Shaping a nanobody to ribosomal protein uS8

The surface this nanobody covered on uS8, a small ribosomal subunit protein from Alphaproteobacteria, centered on a loop with an exposed asparagine and leucine. Beside the loop lay strands bearing a mix of charged and hydrophobic side chains.

The target sequence was: MSMSDPLGDMLTRIRNALARKKGKVVTPASKLRARVLDVLQSEGYIRGYNQVDLGDGKSEIEIELKYFEGLAAIREISRVSKPGRRVYVSAKSIPHVANGLGISILSTPKGVMADYEARKQNVGGELLCRVF

The starting nanobody was: QVQLVESGGGLVQAGGSLRLSCAASGFTSSNAVMAWYRQAPGKEREWVAAIAISIPLTRYADSVKGRFTISRDNAKNTVYLQMNSLKPEDTAVYYCNVNLIFTVLSEEQYWGQGTQVTVSA

This is the structural model for those sequences.
């Protein structure tokens, strides 16, 4: 359910929009969503995102989806840690995604970051999602 | 049976070059990703570079970016790692790896025996 897992809801919306070859997708705004989107953008999986003010204190994030030669830049994206079952990894146990062609995104004490950055900083954290 | 055989290792002076080869057999290639890892004595195994078999997609660890190039020859079922501007810290056993699928059902990774690369100061 989207309210029980807001990040999972965003990832599902992204997957569905990519399946329909949409240029944009909208999700409710939140700090965690934005931090994950920052990583996706920096890794070349999305073109970017913007926060859109709807009025009355409500806001959304509009995500600009990325395609290369007609194919989505995101081949797979999946939730790993969920509110009902959290998954944590140490710096030494962070898995490689698609033999290193993809990434994991982690929430760490030093911020939300890609797996290779977490290894470089020698920090572990909550394994949020995997992208390929 | 999946088999991976590395070759091309050896001793080289700092600043030199080597090309590693990984001959692969025994798997269907539709969703395979091949990679090079390395392990120095007393250190944990480190991912180096990866290449998709069927699409033009590669990635490199920051420590080797700009110096190493991963490539493939589909006719020979072989993946190469061209290592230029070698440093003493590149000294390690280099392992070839193939990941046939990456799903929750399977961690189907297969490893070669490794080839020693030694870079003298």
């Amino acid at each position: 359910m989207s309210m029980s897992d807001p990040l999972g809801d965003m990832l599902t919306r992204i997957r569905n929009a990519l399946a329909r070859k949409k240029g944009k997708v909208v999700t409710p705004a939140s700090k965690l969503r934005a931090r994950v989107l920052d990583v996706l953008q920096s890794e070349g999986y999305i073109r970017g995102y913007n926060q859109v003010d709807l009025g009355d204190g409500k806001s959304e994030i509009e995500i600009e989806l990325k395609y290369f030669e007609g194919l989505a830049a995101i081949r797979e994206i999946s939730r790993v840690s969920k509110p009902g079952r959290r998954v944590y990894v140490s710096a030494k146990s962070i898995p490689h995604v698609a033999n290193g062609l993809g990434i994991s995104i982690l929430s760490t004490p030093k911020g939300v970051m890609a797996d290779y950055e977490a290894r470089k900083q020698n920090v572990g954290g909550e394994l949020l999602c995997r992208v390929f | 049976q999946v088999q991976l055989v590395e070759s091309g290792g050896g001793l080289v002076q700092a600043g030199g070059s080597l090309r590693l080869s990984c001959a692969a057999s025994g798997f269907t290639s539709s969703n395979a990703v091949m990679a090079w890892y390395r392990q120095a004595p007393g250190k944990e195994r480190e991912w180096v570079a990866a290449i998709a078999i069927s699409i033009p997609l590669t990635r490199y660890a920051d420590s080797v970016k700009g110096r190493f190039t991963i490539s493939r020859d589909n006719a020979k079922n072989t993946v190469y790692l061209q290592m230029n501007s070698l440093k003493p810290e590149d000294t390690a056993v280099y392992y070839c790896n193939v990941n046939l699928i990456f799903t929750v059902l399977s961690e189907e990774q297969y490893w070669g025996q490794g080839t020693q690369v030694t870079v003298s100061a």

All the structures and binding effects described here came from computation, not from experiments. Residues are numbered sequentially along each chain, without an antibody numbering scheme.

At the start, target N99 made hydrogen bonds with binder Y37, N97 and the backbone of V33, while target L101 lay against binder V33, A50, L57 and R59. The nanobody's framework took part along with its three binding loops, CDR1 to CDR3. A script made each mutant from the best design so far, called the parent.

The first mutant, I55E/N99E, was predicted to strengthen binding. In CDR2, I55 had simply rested against target R75, whereas glutamate answered the arginine's positive charge with a salt bridge. In CDR3, the binder's N99 had touched the target's N99. The longer glutamate kept that contact, reached target A98 and added a hydrogen bond to the backbone of target N99. Either replacement could have supplied the gain, and both went into the new parent.

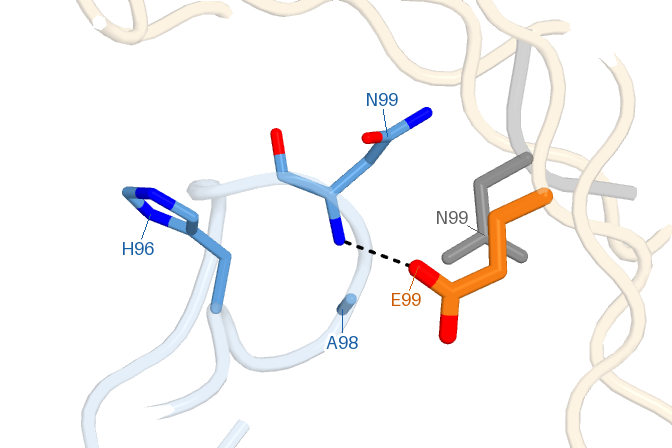
Binder N99E beside target H96, A98 and N99, with the old side chain in gray, the new one in orange and the target residues in blue. Only one of the repeated predictions is pictured each time, with dashes for its possible hydrogen bonds; the description keeps to bonds found in a majority of the models.

With R59S/N97T, computed binding went down sharply. The long R59 side chain in CDR2 had covered target L101, which serine scarcely reached. In CDR3, threonine lost the hydrogen bond from N97 to target N99, and binder Y37 lost its bond to the same residue. A new salt bridge from binder D62 to target K120 and a hydrogen bond from binder Q109 to target N99 apparently could not compensate.

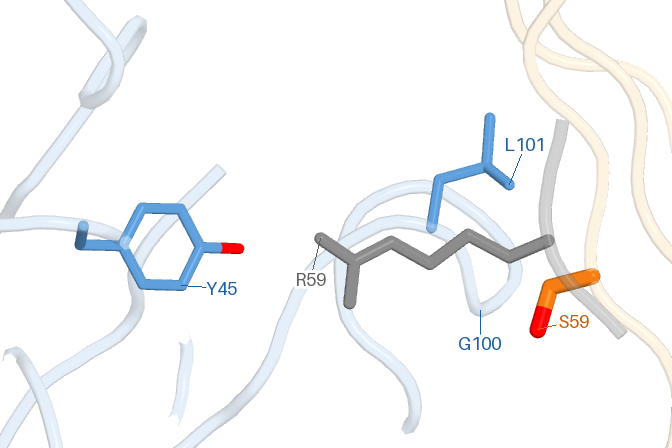
Binder R59S with target Y45, G100 and L101.

A50Y/I51R, a pair of neighbors in CDR2, was predicted to destabilize the complex severely. In the parent, A50 sat against target L101, and I51 only grazed it. The mutant could not be placed reliably on the target, so its contacts were unknown. A plausible reading is that a tyrosine ring did not fit where a methyl group had been.

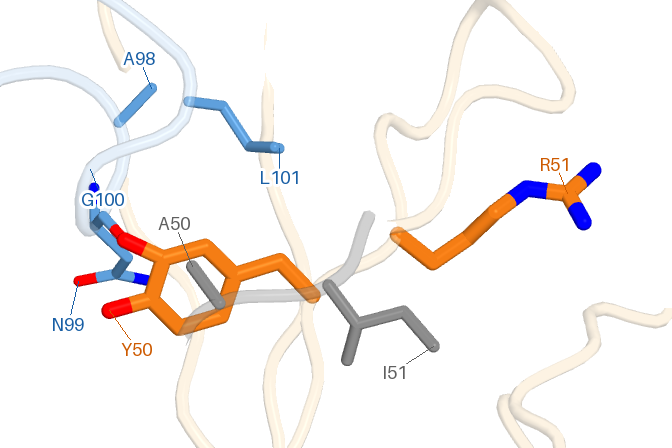
Binder A50Y/I51R with target A98, N99, G100 and L101.

L57P/Q109R was predicted to weaken binding. Proline kept the CDR2 contact with target L101, and in CDR3 arginine traded a marginal contact with target N99 for a hydrogen bond to the backbone of target H96. However, the salt bridge between binder E55 and target R75 disappeared. Proline restricts the backbone and may have shifted the loop carrying E55.

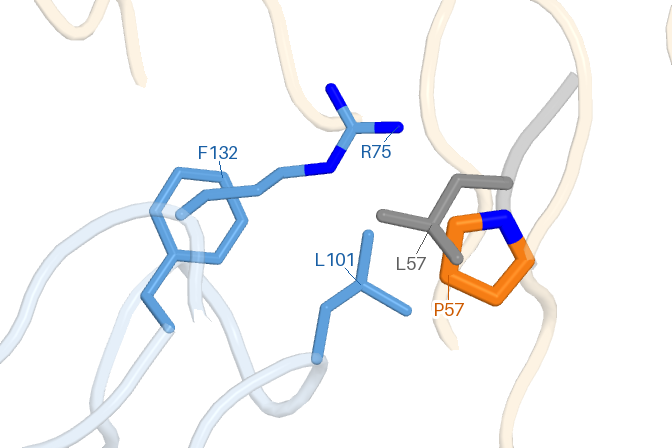
Binder L57P near target R75, L101 and F132.

M34Y/E99S/E107W left computed binding about the same. Position 34 in CDR1 hardly met the target with either side chain. In CDR3, S99 still hydrogen-bonded to target N99 but no longer reached target A98, and W107 gave up a salt bridge to target R130. Meanwhile, binder V104 gained contact with target R130 and a backbone hydrogen bond to target E76, and binder L105 met target S78. Gains and losses may have canceled, and the parent was retained.

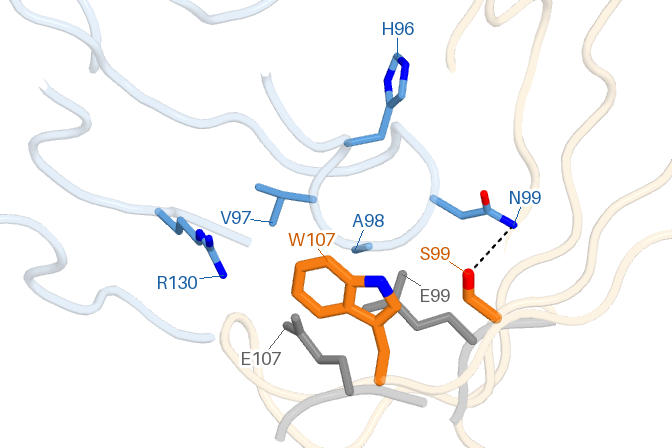
Binder E99S/E107W with target H96, V97, A98, N99 and R130.

Computed binding went up with V33H/I51R. In CDR1, histidine preserved valine's contacts with target A98 and L101 and its backbone hydrogen bond to target N99. It no longer leaned on that asparagine but reached target F132, an aromatic partner for its ring. Elsewhere, binder I101 lost contact with target A98. Since R51 stayed at the fringe of target L101, histidine seemed the likelier contributor, though it was not tested alone. Both replacements were carried forward, and the tolerance of R51 pointed to tyrosine as the trouble in A50Y/I51R.

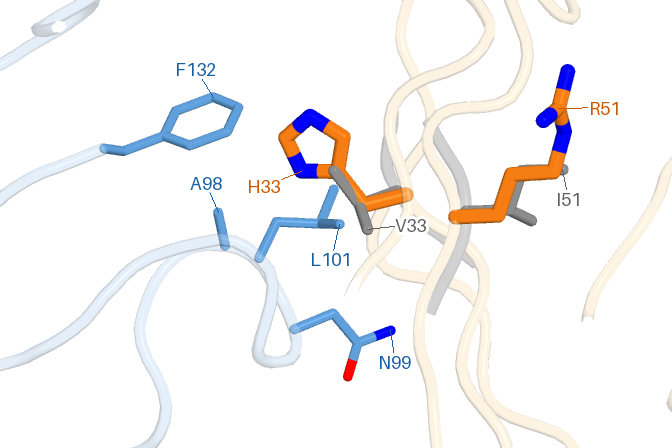
Binder V33H/I51R with target A98, N99, L101 and F132.

A35Y/L57Q was predicted to weaken binding greatly. A35 in CDR1 had fitted against target N99, while L57 in CDR2 lay against target R75, L101 and F132. No trustworthy arrangement of the mutant complex emerged. Tyrosine may have crowded the space around the target asparagine, and glutamine would have brought a polar amide to a largely hydrophobic patch.

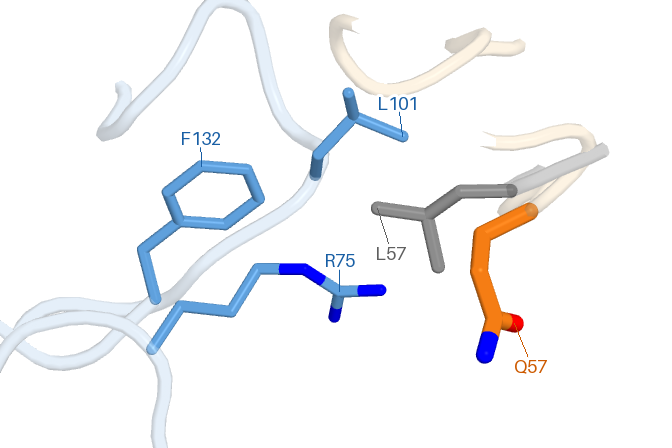
Binder L57Q, laid onto the parent's pose, with target R75, L101 and F132.

For R51L/N97Q, computed binding fell steeply. Position 51 in CDR2 remained peripheral. In CDR3, glutamine still hydrogen-bonded to target N99, but the backbone hydrogen bond made by N97 was gone. Binder H33 gained contact with target N99 as binder A35 lost it, and binder E99 lost target A98. Glutamine carries the same amide as asparagine on a longer arm, so the extra length may have disturbed a closely fitted site.

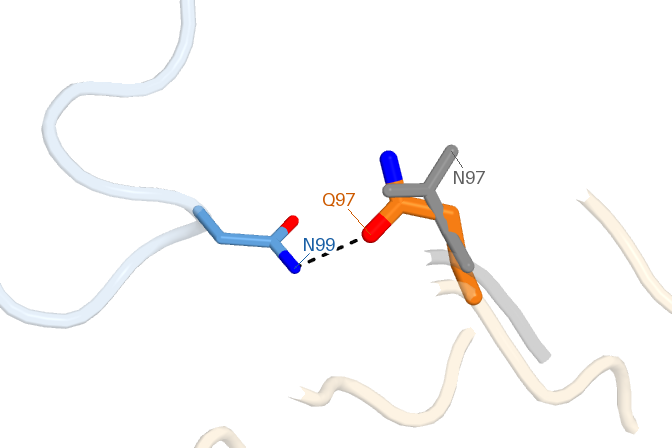
Binder N97Q beside target N99.

The CDR2 mutant A50V/L57M was predicted to destabilize the complex by a wide margin. Both original residues had touched target L101, with L57 also meeting target R75 and F132. The mutant's placement was too uncertain to show what became of those contacts. Both replacements were hydrophobic, which suggested that size and shape mattered here as well: valine is bulkier than alanine, and methionine is longer and more flexible than leucine.

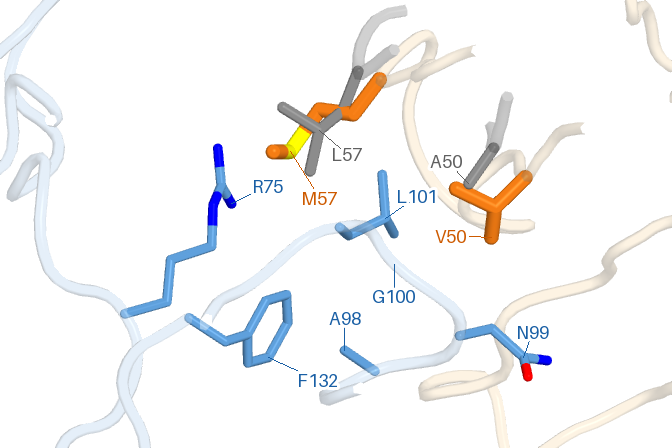
Binder A50V/L57M with target R75, F132 and the loop from A98 to L101.

I53L/V104W/E107S was predicted to stabilize the complex. None of these positions had lasting contact with the target in the parent, and neither L53 in CDR2 nor S107 in CDR3 acquired any. W104 in CDR3, however, spread across target E76, S78, V97, R130 and F132 and hydrogen-bonded to S78. Binder Y37 also gained contact with target H96. Tryptophan suits such a mixed surface because its broad ring system covers nonpolar atoms while its NH can donate a hydrogen bond. That offered the most direct explanation, although the three replacements were tested, and kept, together.

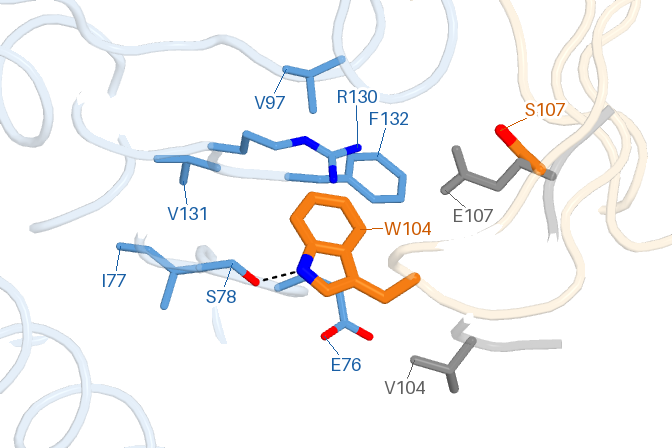
Binder V104W/E107S with target residues including E76, S78, V97, R130 and F132.

R51Q/E55Y, both in CDR2, sent computed binding down. Position 51 again did little more than brush target L101. Tyrosine lay against target R75 and F132 but could not reproduce glutamate's salt bridge. Binder W104 also lost its contacts with target E76 and V97 and its hydrogen bond to target S78, so the cost may have included both the charge pair and the seating of the tryptophan.

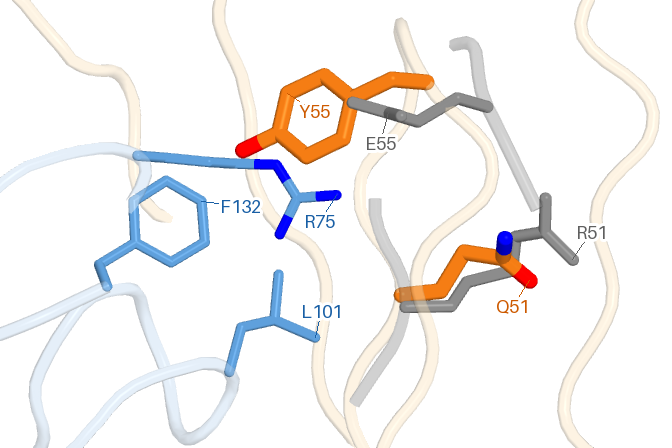
Binder R51Q/E55Y with target R75, L101 and F132.

A35P/A52W/W104S was predicted to weaken binding drastically. It yielded no dependable bound structure, and each replacement was a possible cause. Proline removed a backbone NH in CDR1 where A35 had met target N99. Tryptophan added bulk in CDR2 where A52 had just skimmed target L101. In CDR3, serine was much too small to cover the surface beneath W104.

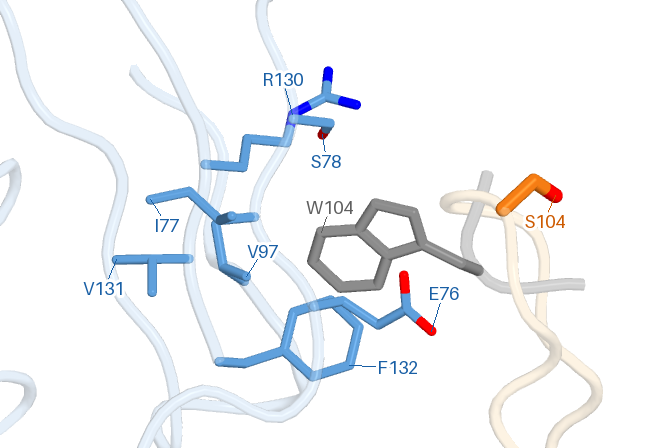
Binder W104S with target residues including E76, S78, V97, R130 and F132.

Computed binding went down with R51I/E99D/W104I. Position 51 in CDR2 stayed marginal. In CDR3, aspartate kept glutamate's charge and still touched target N99, but lost target A98 and the hydrogen bond to the target backbone, presumably for lack of reach. Isoleucine covered the same target residues as tryptophan, plus I77, and its backbone hydrogen-bonded to target E76 and R130. The bond to target S78 vanished, as did the contact between binder Y37 and target H96. With I104 so well engaged, the loss could not be assigned to that position alone.

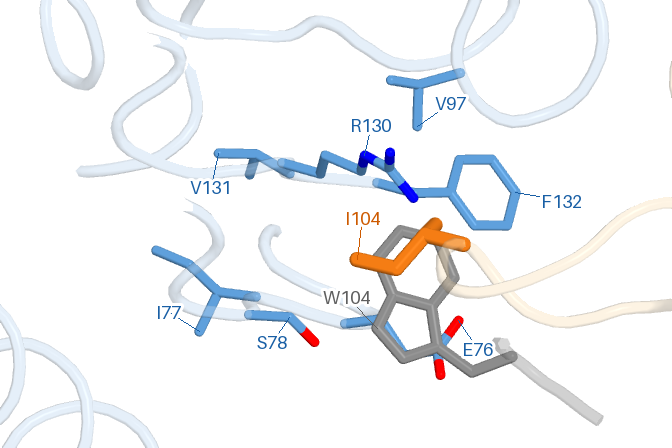
Binder W104I, with the parent laid onto the new pose, near target E76, I77, S78, V97, R130 and F132.

L57E/R59Y/W104K was predicted to destabilize the complex heavily. The mutant had no convincing position on the target, leaving only the old contacts to reason from. In CDR2, glutamate put a charge where L57 had met target L101 and F132, and tyrosine removed the arginine that hydrogen-bonded to the backbone of target G100 and G102. In CDR3, lysine replaced a broad ring with a positive charge that target R130 might have repelled.

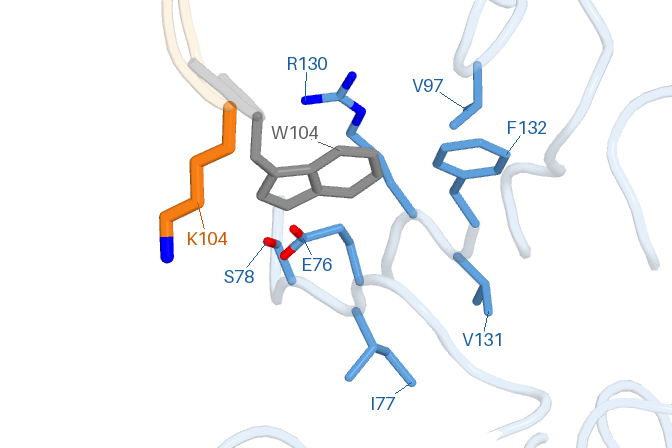
Binder W104K, laid onto the parent's pose, with target E76, S78, V97, R130 and F132.

With L57I/N97H, binding was predicted to weaken. Isoleucine in CDR2 touched target R75 instead of L101 and F132, suggesting that even moving a branch point could spoil the hydrophobic fit. Histidine in CDR3 preserved the hydrogen bonding of N97 to target N99, although binder E99 lost contact with target A98. That preserved bonding may explain why the drop was smaller than in the mutants carrying T97 or Q97.

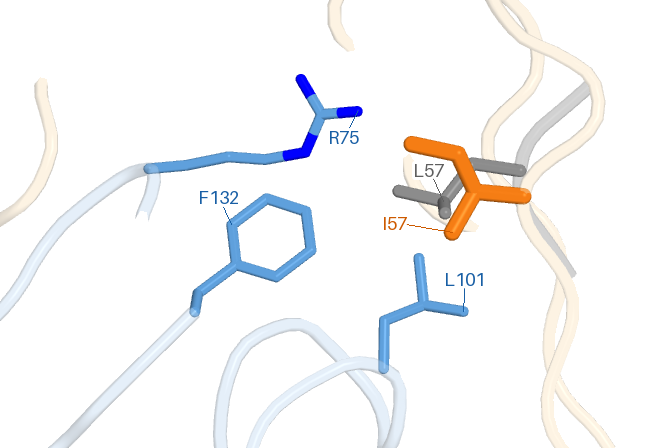
Binder L57I near target R75, L101 and F132.

M34T/E99M brought computed binding far down. Position 34 in CDR1 had almost no target contact before or after. In CDR3, methionine still lay against target A98 and N99 but lacked glutamate's hydrogen bond to the target backbone, and binder Y37 lost target H96. These changes did not fully explain so large a drop. Residue 34 usually points into a nanobody's core, so threonine might also have altered the support for CDR1.

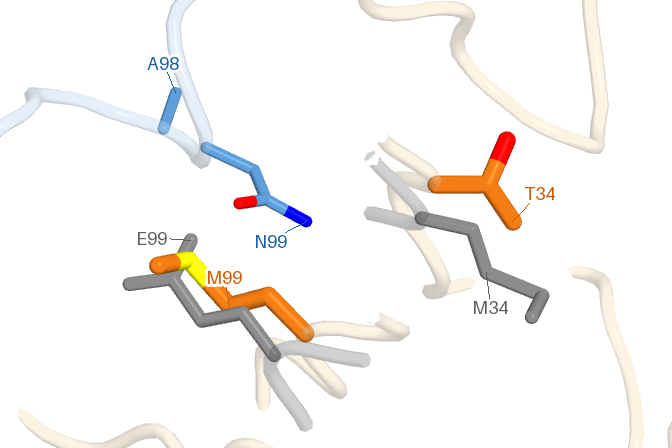
Binder M34T/E99M with target A98 and N99.

V98N/E99R, in CDR3, was predicted to weaken binding severely, and the mutant complex could not be modelled with any certainty. Arginine reversed the charge at position 99 and removed the carboxylate that had bonded to the backbone of target N99. V98 had made little target contact, so any harm from asparagine there may have come through the nanobody's own fold.

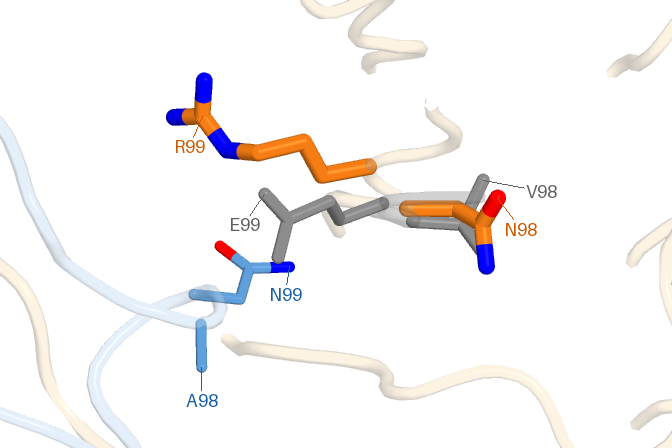
Binder V98N/E99R, laid onto the parent's pose, with target A98 and N99.

The best design overall carried V33H/I51R/I53L/I55E/N99E/V104W/E107S. Its computed binding was far stronger than that of the starting nanobody, and its interface was predicted with confidence.

Its sequence was: QVQLVESGGGLVQAGGSLRLSCAASGFTSSNAHMAWYRQAPGKEREWVAARALSEPLTRYADSVKGRFTISRDNAKNTVYLQMNSLKPEDTAVYYCNVELIFTWLSSEQYWGQGTQVTVSA

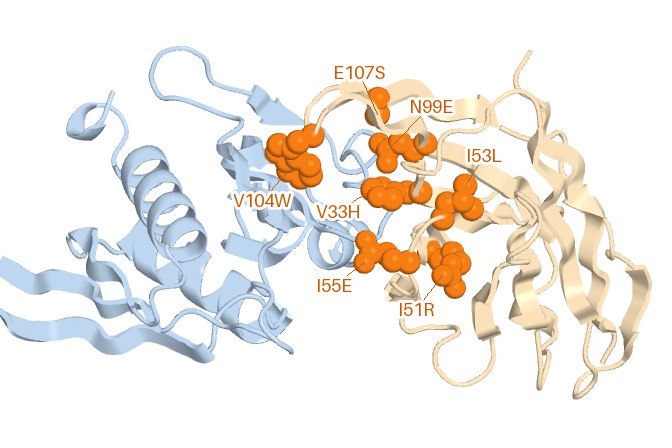
The whole final complex, with the target in pale blue, the binder in pale orange and the side chains that differ from the start as orange spheres.

Against this target, the predictions favored a close polar fit around target N99. The binder supplied it with Y37, a compact asparagine at 97, a small alanine at 35 and a glutamate at 99 long enough to reach the target backbone. Serine at 99 kept a hydrogen bond and was tolerated in one combination. Around target L101 and F132, the favored binder residues were a histidine ring at 33, alanine at 50, leucine at 57 and an arginine at 59 that also bonded to the target backbone. Farther out, the predictions favored a negative charge at binder 55 facing target R75, and tryptophan at binder 104 spanning the strands around target S78 and R130. Framework E44, paired with target K92, and framework W47, against target H96 and G100, also carried contacts but were never varied.

The predictions argued against added bulk at binder 35 or 50, any of the tested replacements for L57, R59 or N97, loss of the charge at 55, aspartate, methionine or arginine at 99, and a small or charged residue at 104. Because every mutant combined replacements, these preferences remain inferences. Taken together, they favored preserving the snug fit on the target loop while adding contacts on the neighboring strands.